# Minibinder edits against carboxymuconolactone decarboxylase-like domain-containing protein

The target is a bacterial carboxymuconolactone decarboxylase-like domain-containing protein.

Target sequence: MNYAKISPKIMNPLYKCYDEIQKCELDQSLILLVEMRTSQINGCAYCCRLHAEMGRKLGIEEEKLDKLPGWFNSRIYNQKEVLALEWCEALTIGLRDKDLNDLRERLEELFSEKELVDLTSAISVMNALNRMAISIGDHS

Starting binder: GVEEDLSEIAEEFHPIIEIFRKYGDELTEEDLEEIRQESAEIKEELAEVAAEIKADPDLQTQAIMENLGFVSGMGLSIDRNIARGRARIAAAQ

Predicted starting complex, target first:
């Protein structure tokens, strides 16, 4: 179903949140990597392709895009990217029983409070958009 | 269509992003003004596409809205890099 046309009062603020995240001061390449990884975890094939195209145009190294599904066994990601990808995993898979304190403390050493809110928001909004597209979208 | 238009706009922004990535601290005020002017022209193209999307609910799919947000973010990133470059030059004087 075209849920944005059916329920614009609910969907438009969600797209506005997405738009503001793309405009925040947190590194746009970092945001894209976590958005792409979140979409991979959730199995949104269309979103994965879209993000890969966006990443190339943003100038992200193709190796970083290609290796993202196996990021945890690669040395090409810098310290901020590794922590952001860990955060993306923790917030997307099995949040109920996770103790996030150690990971949050490590993030706080490299990210300001605003950056951490923006990063967490990017992951949260992408999860919501993935859920809408996968569950009730017109295609797969 | 608008998806192709957004892709083309992103391709126009890409060389400017590369210039900042490779030469950011070396850019002169003349370079920054040339970049600002080029970016402004690209943003006019983006504004036309954004207006078309806003006028037609059938174009407001998740794919198009994500693309629009992404391309808009590229434009703002360039603005921030121009401002940072100008602040650097001013501080050196």
């Amino acid at each position: 179903m075209n849920y944005a046309k059916i329920s614009p009062k609910i969907m438009n603020p969600l797209y506005k949140c997405y738009d503001e995240i793309q405009k925040c001061e947190l590194d746009q390449s970092l945001i894209l990597l976590v958005e792409m990884r979140t979409s991979q975890i959730n199995g949104c094939a269309y979103c994965c392709r879209l993000h890969a195209e966006m990443g190339r145009k943003l100038g992200i190294e193709e190796e970083k895009l290609d290796k993202l599904p196996g990021w945890f066994n690669s040395r090409i990601y810098n310290q901020k990217e590794v922590l952001a990808l860990e955060w993306c995993e923790a917030l997307t898979i099995g949040l109920r029983d996770k103790d996030l304190n150690d990971l949050r403390e490590r993030l706080e050493e490299l990210f300001s409070e605003k950056e951490l809110v923006d990063l967490t928001s990017a992951i949260s909004v992408m999860n919501a958009l993935n859920r809408m597209a996968i569950s009730i979208g017109d295609h797969s | 269509g608008v998806e192709e238009d957004l892709s083309e706009i992103a391709e126009e922004f890409h060389p400017i992003i590369e210039i900042f990535r490779k030469y950011g601290d070396e850019l002169t005020e003349e370079d920054l003004e040339e970049i600002r002017q080029e970016s402004a022209e690209i943003k006019e193209e983006l504004a036309e596409v954004a207006a078309e999307i806003k006028a037609d609910p059938d174009l407001q799919t998740q794919a198009i809205m994500e693309n629009l947000g992404f391309v808009s973010g590229m434009g703002l990133s360039i603005d921030r890099n121009i401002a940072r470059g100008r602040a650097r030059i001013a501080a050196a004087q």

All structures and binding outcomes here are computed predictions, not measurements.

## p.Gly73Asp

Problem: Binder Gly73, in helix 3, grazes target Gln22 and Gln28. What does aspartate do here?

Solution: The edit is expected to hurt, so the starting binder remains the parent sequence. The mutant cannot be placed reliably on the target. One possibility is that a charged side chain fits poorly where glycine needs almost no room.

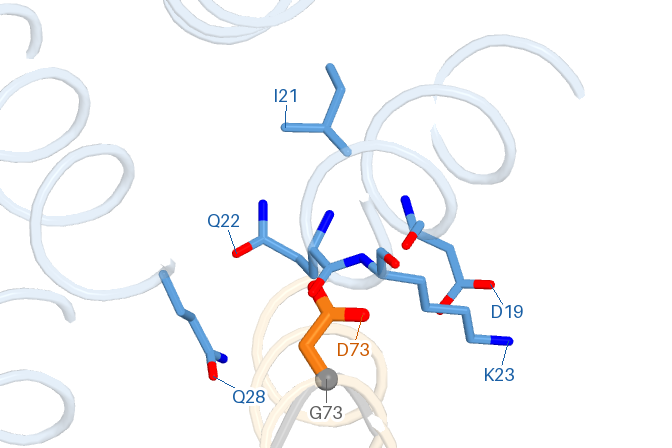
The p.Gly73Asp mutant overlaid on the parent pose, with the old residue gray, the new one orange, and target residues including Gln22 and Gln28 blue. Throughout, dashed lines are the polar contacts of just the one model drawn; the text goes by what most predictions agree on, which may be fewer bonds.

## p.Phe70Glu and p.Met74Gln

Problem: In binder helix 3, Phe70 rests against target Met54 and Leu58, and its backbone hydrogen-bonds to target Gln28. Binder Met74 brushes target Gln28, Lys57 and Leu58. What happens when both become polar?

Solution: Together they are expected to hurt, and neither is kept. No dependable binding pose emerges. Losing nonpolar cover over target Met54 and Leu58 is a plausible cause, though the edits cannot be separated.

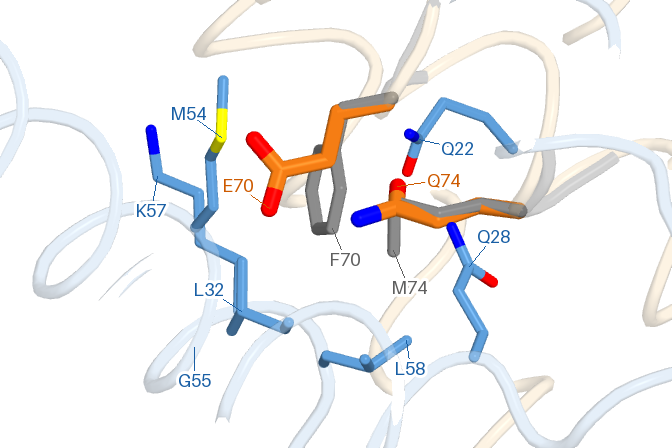
The edits p.Phe70Glu and p.Met74Gln overlaid on the parent pose, near target Gln28, Met54 and Leu58.

## p.Ala10Gln and p.Gln62Arg

Problem: Binder Ala10, in helix 1, contacts target Lys57. Binder Gln62, in helix 3, lies against target Tyr15 and Leu129 and hydrogen-bonds to target Tyr3 and the Leu129 backbone. How do longer side chains fare?

Solution: This pair is expected to hurt and is dropped. The mutant's placement is uncertain. Arginine may be too long to reproduce glutamine's hydrogen bonds, or position 10 may become crowded.

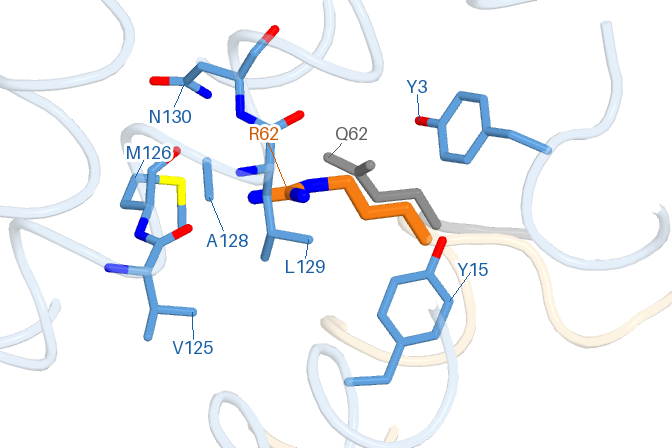
The edit p.Gln62Arg overlaid on the parent pose, near target Tyr3, Tyr15 and Leu129.

## p.Phe70Tyr and p.Arg80Glu

Problem: Binder Phe70, beside target Met54 and Leu58, gains a hydroxyl. Binder Arg80, in helix 3, touches target Glu25 and hydrogen-bonds to the target backbone at Lys23 and Cys24; its charge is reversed. What follows?

Solution: The parent sequence stays, because these edits are expected to hurt. Without a trustworthy pose, the reasons are inferred: glutamate cannot donate arginine's hydrogen bonds and may repel target Glu25, while the hydroxyl may be costly to bury.

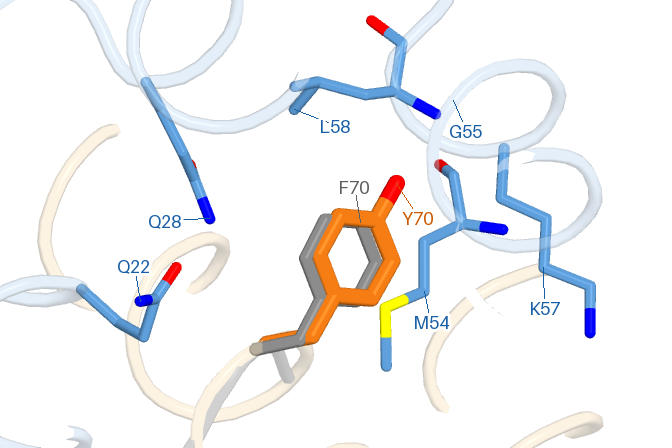
The edit p.Phe70Tyr overlaid on the parent pose, near target Gln28, Met54 and Leu58.

## p.Phe70Trp

Problem: Binder Phe70 alone changes, to tryptophan. How does a larger ring suit its contact with target Met54 and Leu58?

Solution: Tryptophan is expected to hurt and is set aside. The modelled complex is too uncertain to assign contacts. Since the residue remains aromatic, size or shape may matter here.

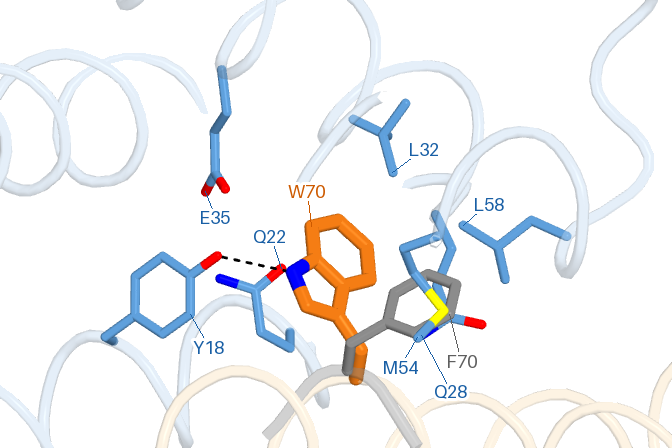
The edit p.Phe70Trp among target Gln28, Leu32, Met54 and Leu58.

## p.Glu11Asp and p.Arg80Val

Problem: Binder Glu11, in helix 1, only skims target Lys57, while binder Arg80 hydrogen-bonds to the target backbone at Lys23 and Cys24. What comes of shortening both?

Solution: The combination is expected to hurt, leaving the parent sequence unchanged. No reliable pose results. Valine's side chain cannot hydrogen-bond, which makes position 80 a suspect, although this mutant does not isolate it.

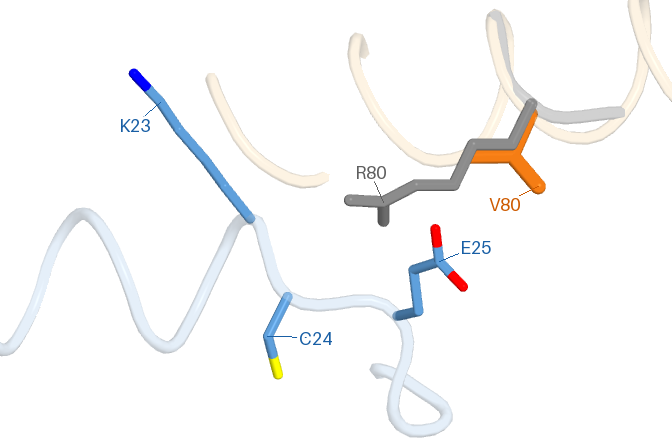
The edit p.Arg80Val overlaid on the parent pose, near target Lys23, Cys24 and Glu25.

## p.Glu66Leu

Problem: Binder Glu66, in helix 3, sits against target Tyr18 and Leu50. What does leucine do in its place?

Solution: It is expected to help greatly, and this mutant becomes the parent sequence. Leu66 retains those neighbours and also reaches target Tyr15 and Leu129. Binder Gln62 adds packing against target Tyr3 and a hydrogen bond to target Tyr15. Leucine probably suits this aromatic and aliphatic pocket because it fills it without burying a charge.

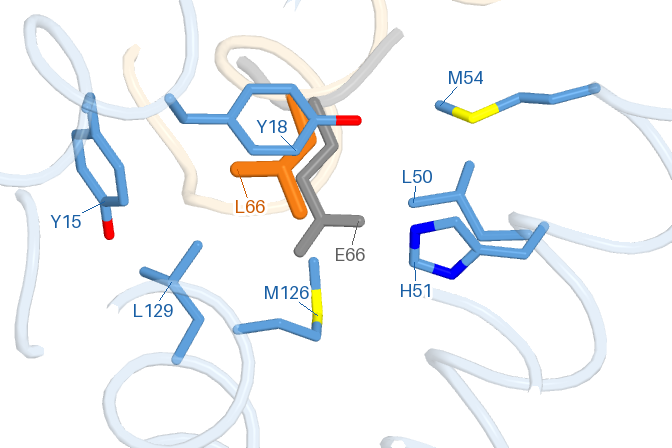
The edit p.Glu66Leu among target Tyr15, Tyr18, Leu50 and Leu129.

## p.Leu66Phe

Problem: Binder Leu66 contacts target Tyr15, Tyr18, Leu50 and Leu129. How does phenylalanine compare?

Solution: The swap is expected to hurt badly, so leucine stays. The prediction settles on no convincing pose. A rigid, bulkier ring may not fit the space that branched leucine fills.

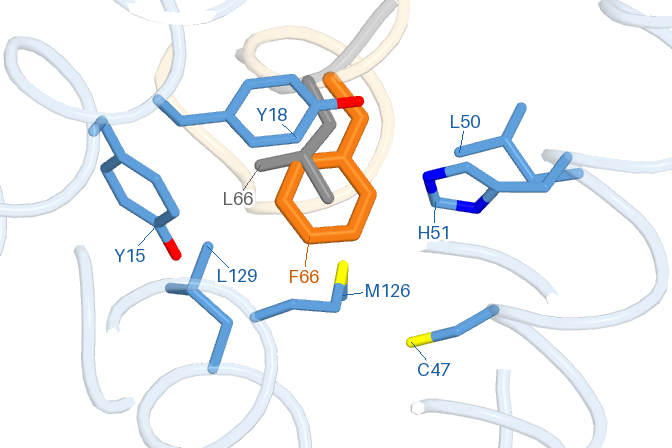
The edit p.Leu66Phe with target Tyr15, Tyr18, Leu50 and Leu129.

## p.Glu11Asp and p.Ala63Glu

Problem: Binder Glu11 now rests against target Lys57, and binder Ala63, in helix 3, against target Tyr46. What is the effect of aspartate at 11 and glutamate at 63?

Solution: The pair is expected to help, and both edits join the parent sequence. Asp11 forms a salt bridge with target Lys57. Glu63 forms one with target Arg49 and stays against target Tyr46, hydrogen-bonding to it through its own backbone. Binder Arg80 also gains a salt bridge to target Glu25. Better charge pairing is the likely reason, with neither edit's share known.

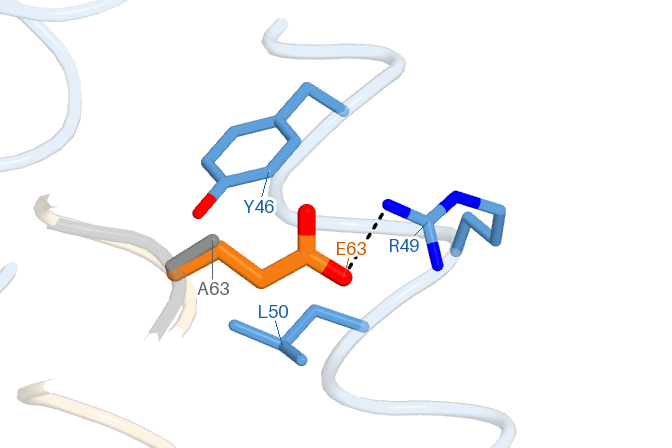
The edit p.Ala63Glu beside target Tyr46, Arg49 and Leu50.

## p.Asp11Gly and p.Gln62Val

Problem: Binder Asp11 pairs with target Lys57. Binder Gln62 packs among target Tyr3, Tyr15 and Leu129, hydrogen-bonding to the tyrosines and the leucine's backbone. How do glycine and valine fare?

Solution: They are expected to hurt severely and are discarded. Gly11 has no lasting target contact, and Val62 touches target Tyr46 instead. Binder Leu66 loses target Leu129, and binder Arg80 loses its salt bridge. New packing by binder Phe70 and Met74 apparently cannot offset the missing polar interactions.

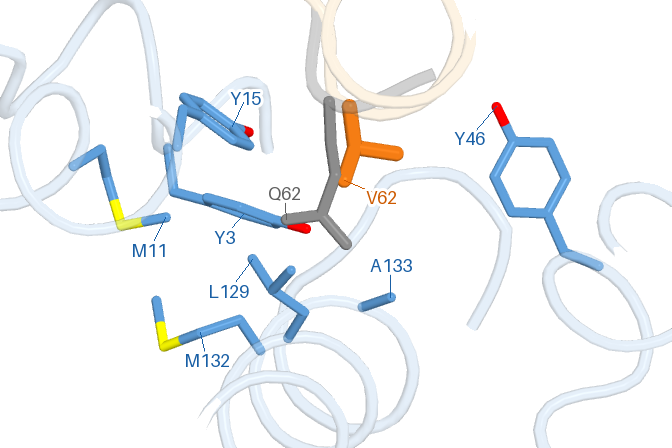
The edit p.Gln62Val in the double mutant, with target Tyr3, Tyr15, Tyr46 and Leu129.

## p.Gln62Val

Problem: With binder Asp11 retained, what happens when valine replaces binder Gln62 among target Tyr3, Tyr15 and Leu129?

Solution: Even alone, this edit is expected to hurt greatly, and Gln62 stays. Valine touches target Tyr3 and Tyr15 without hydrogen-bonding. Binder Glu63 gains a hydrogen bond to target Tyr46, but the losses at binder Leu66 and Arg80 recur. Glutamine's reach and amide group both seem important.

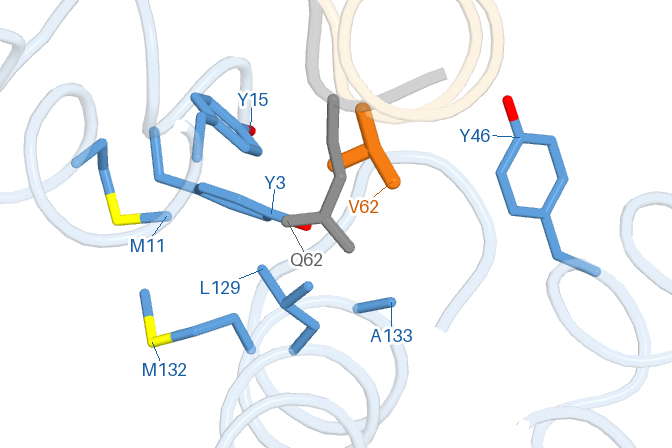
The edit p.Gln62Val alone, with target Tyr3, Tyr15 and Leu129.

## p.Glu63Thr and p.Gly73Ala

Problem: Binder Glu63 contacts target Tyr46 and pairs with target Arg49. Binder Gly73 lies just within reach of target Gln22, Lys23 and Gln28. What do threonine and alanine bring?

Solution: These edits are expected to hurt, so neither carries forward. Thr63 touches and hydrogen-bonds to target Tyr46 but lacks the salt bridge. Ala73 meets target Gln22, while packing shifts around binder Phe70 and Met74. The lost charge pair, the added methyl group or both could be responsible.

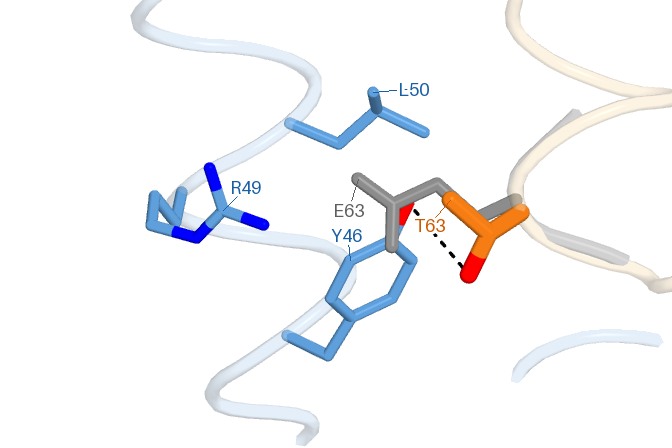
The edit p.Glu63Thr beside target Tyr46, Arg49 and Leu50.

## p.Met65Glu and p.Asn67Arg

Problem: In binder helix 3, Met65 leans on target Tyr15, and Asn67 lightly contacts target Leu50 and Met54. What if both become charged?

Solution: The edits are expected to make little difference, and the parent sequence stands. Glu65 still touches target Tyr15. Arg67 lies against target Leu50 and forms a salt bridge with target Glu53, but also approaches target Arg49. Attraction and repulsion may roughly cancel.

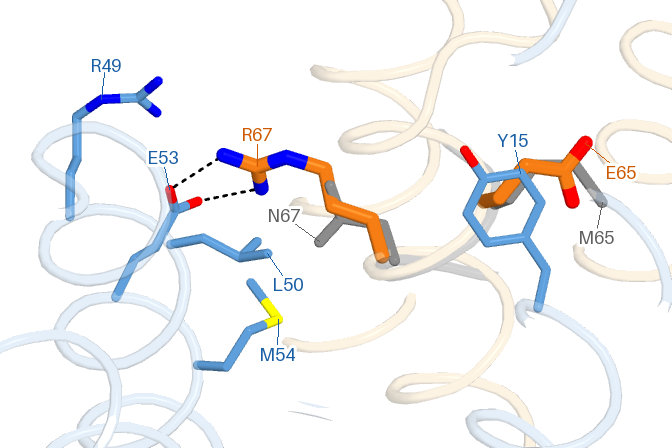
The edits p.Met65Glu and p.Asn67Arg with target Tyr15, Arg49, Leu50 and Glu53.

## p.Leu66Phe and p.Phe70Ile

Problem: Binder Leu66 sits among target Tyr15, Tyr18, Leu50 and Leu129, and binder Phe70 against target Gln28, Met54 and Leu58. What results from enlarging the first and shrinking the second?

Solution: The exchange is expected to hurt and is not adopted. Phe66 gains target His51 and Met126 but loses Tyr15. Ile70 packs against target Leu32 and Met54, giving up Leu58. Binder Gln62 no longer packs against target Tyr3, and binder Arg80 loses its salt bridge, suggesting that redistributing bulk disturbs the wider fit.

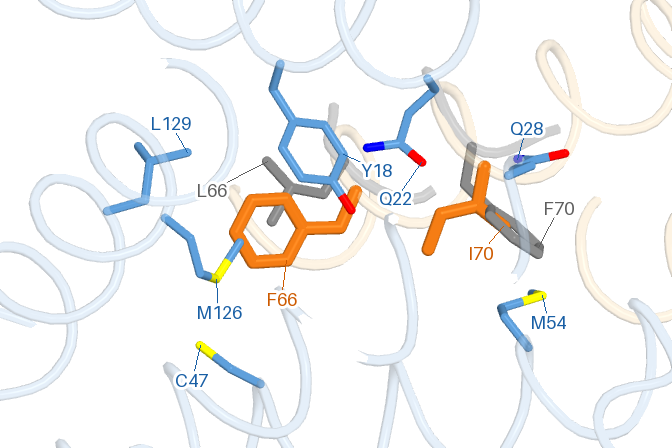
The edits p.Leu66Phe and p.Phe70Ile with target Tyr18, Gln28, Met54, Met126 and Leu129.

## p.Glu3Arg and p.Leu76Ala

Problem: Binder Glu3, in helix 1, has no consistent target partner. Binder Leu76, in helix 3, touches target Lys23. How do arginine and alanine perform?

Solution: Both enter the parent sequence, as together they are expected to help. Arg3 forms a salt bridge with target Glu53, despite nearby target Arg49, and Ala76 still touches target Lys23. Binder Arg21 gains a hydrogen bond to the target Leu58 backbone and binder Phe70 reaches target Lys57, though binder Arg80 loses its salt bridge. Either the new charge pair or the reduced bulk might explain the gain.

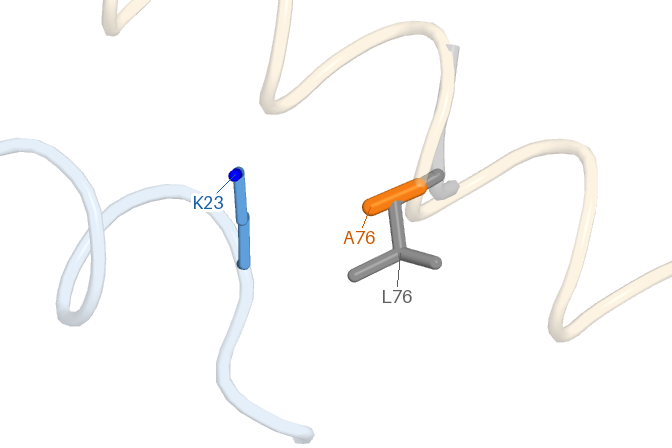
The edit p.Leu76Ala beside target Lys23.

## p.Ser77His

Problem: Binder Ser77, in helix 3, makes only glancing contact with target Gln28. What does histidine change?

Solution: Histidine is expected to help and is carried forward. It rests against target Gln28 and hydrogen-bonds to the target backbone at Gln22 and Cys24, while binder Met74 gains contact with target Lys57. The polar ring probably spans a gap that serine is too short to cross.

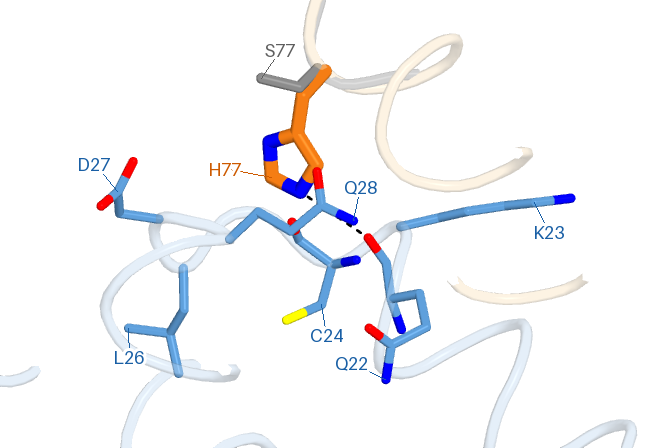
The edit p.Ser77His with target Gln22, Cys24 and Gln28.

## p.Asp11Ala and p.Ala76Leu

Problem: Binder Asp11 lies against target Lys57 in a salt bridge, and binder Ala76 touches target Lys23. What happens with alanine at 11 and leucine back at 76?

Solution: This combination is expected to hurt, so the parent sequence is retained. Ala11 scarcely reaches target Lys57, and Leu76 finds no partner beyond target Lys23. Binder Pro57 loses target Asn2 and Lys5, and the binder Leu66 backbone loses a hydrogen bond to target Tyr18. The missing salt bridge is a likely contributor, but leucine may share the blame.

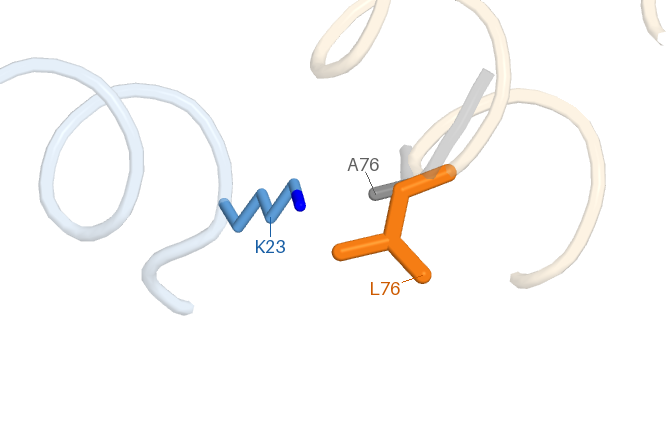
The edit p.Ala76Leu beside target Lys23.

## What this target wants from a binder

The best design overall carries p.Glu3Arg, p.Glu11Asp, p.Ala63Glu, p.Glu66Leu, p.Leu76Ala and p.Ser77His. It is predicted to bind far better than the starting binder, with a confidently modelled interface.

Final binder: GVREDLSEIADEFHPIIEIFRKYGDELTEEDLEEIRQESAEIKEELAEVAAEIKADPDLQTQEIMLNLGFVSGMGAHIDRNIARGRARIAAAQ

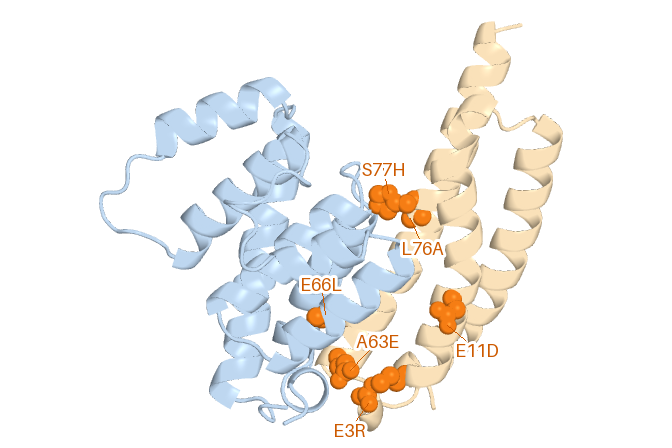
The whole final complex, with the target pale blue, the binder pale orange and side chains that differ from the start as orange spheres.

The predictions favor an interface carried mainly by binder helix 3. Single edits give the clearest evidence: leucine at 66 for the pocket of target Tyr15, Tyr18, Leu50 and Leu129, glutamine at 62 for hydrogen bonds to nearby target tyrosines and the Leu129 backbone, and histidine at 77 for the target backbone at Gln22 and Cys24. At binder position 70, they favor phenylalanine against target Met54 and Leu58.

Paired edits give less direct support for acidic binder residues at 11 and 63, facing target Lys57 and Arg49, and for arginine at 80, facing the target backbone at Lys23 and Cys24. Binder Arg3 and Ala76 are favored as a pair.

The predictions disfavor charge or an aromatic ring at binder position 66, valine at 62, tryptophan at 70 and aspartate at 73. They also caution against judging an edit by a new contact alone, since it can come with a nearby like charge or with losses elsewhere.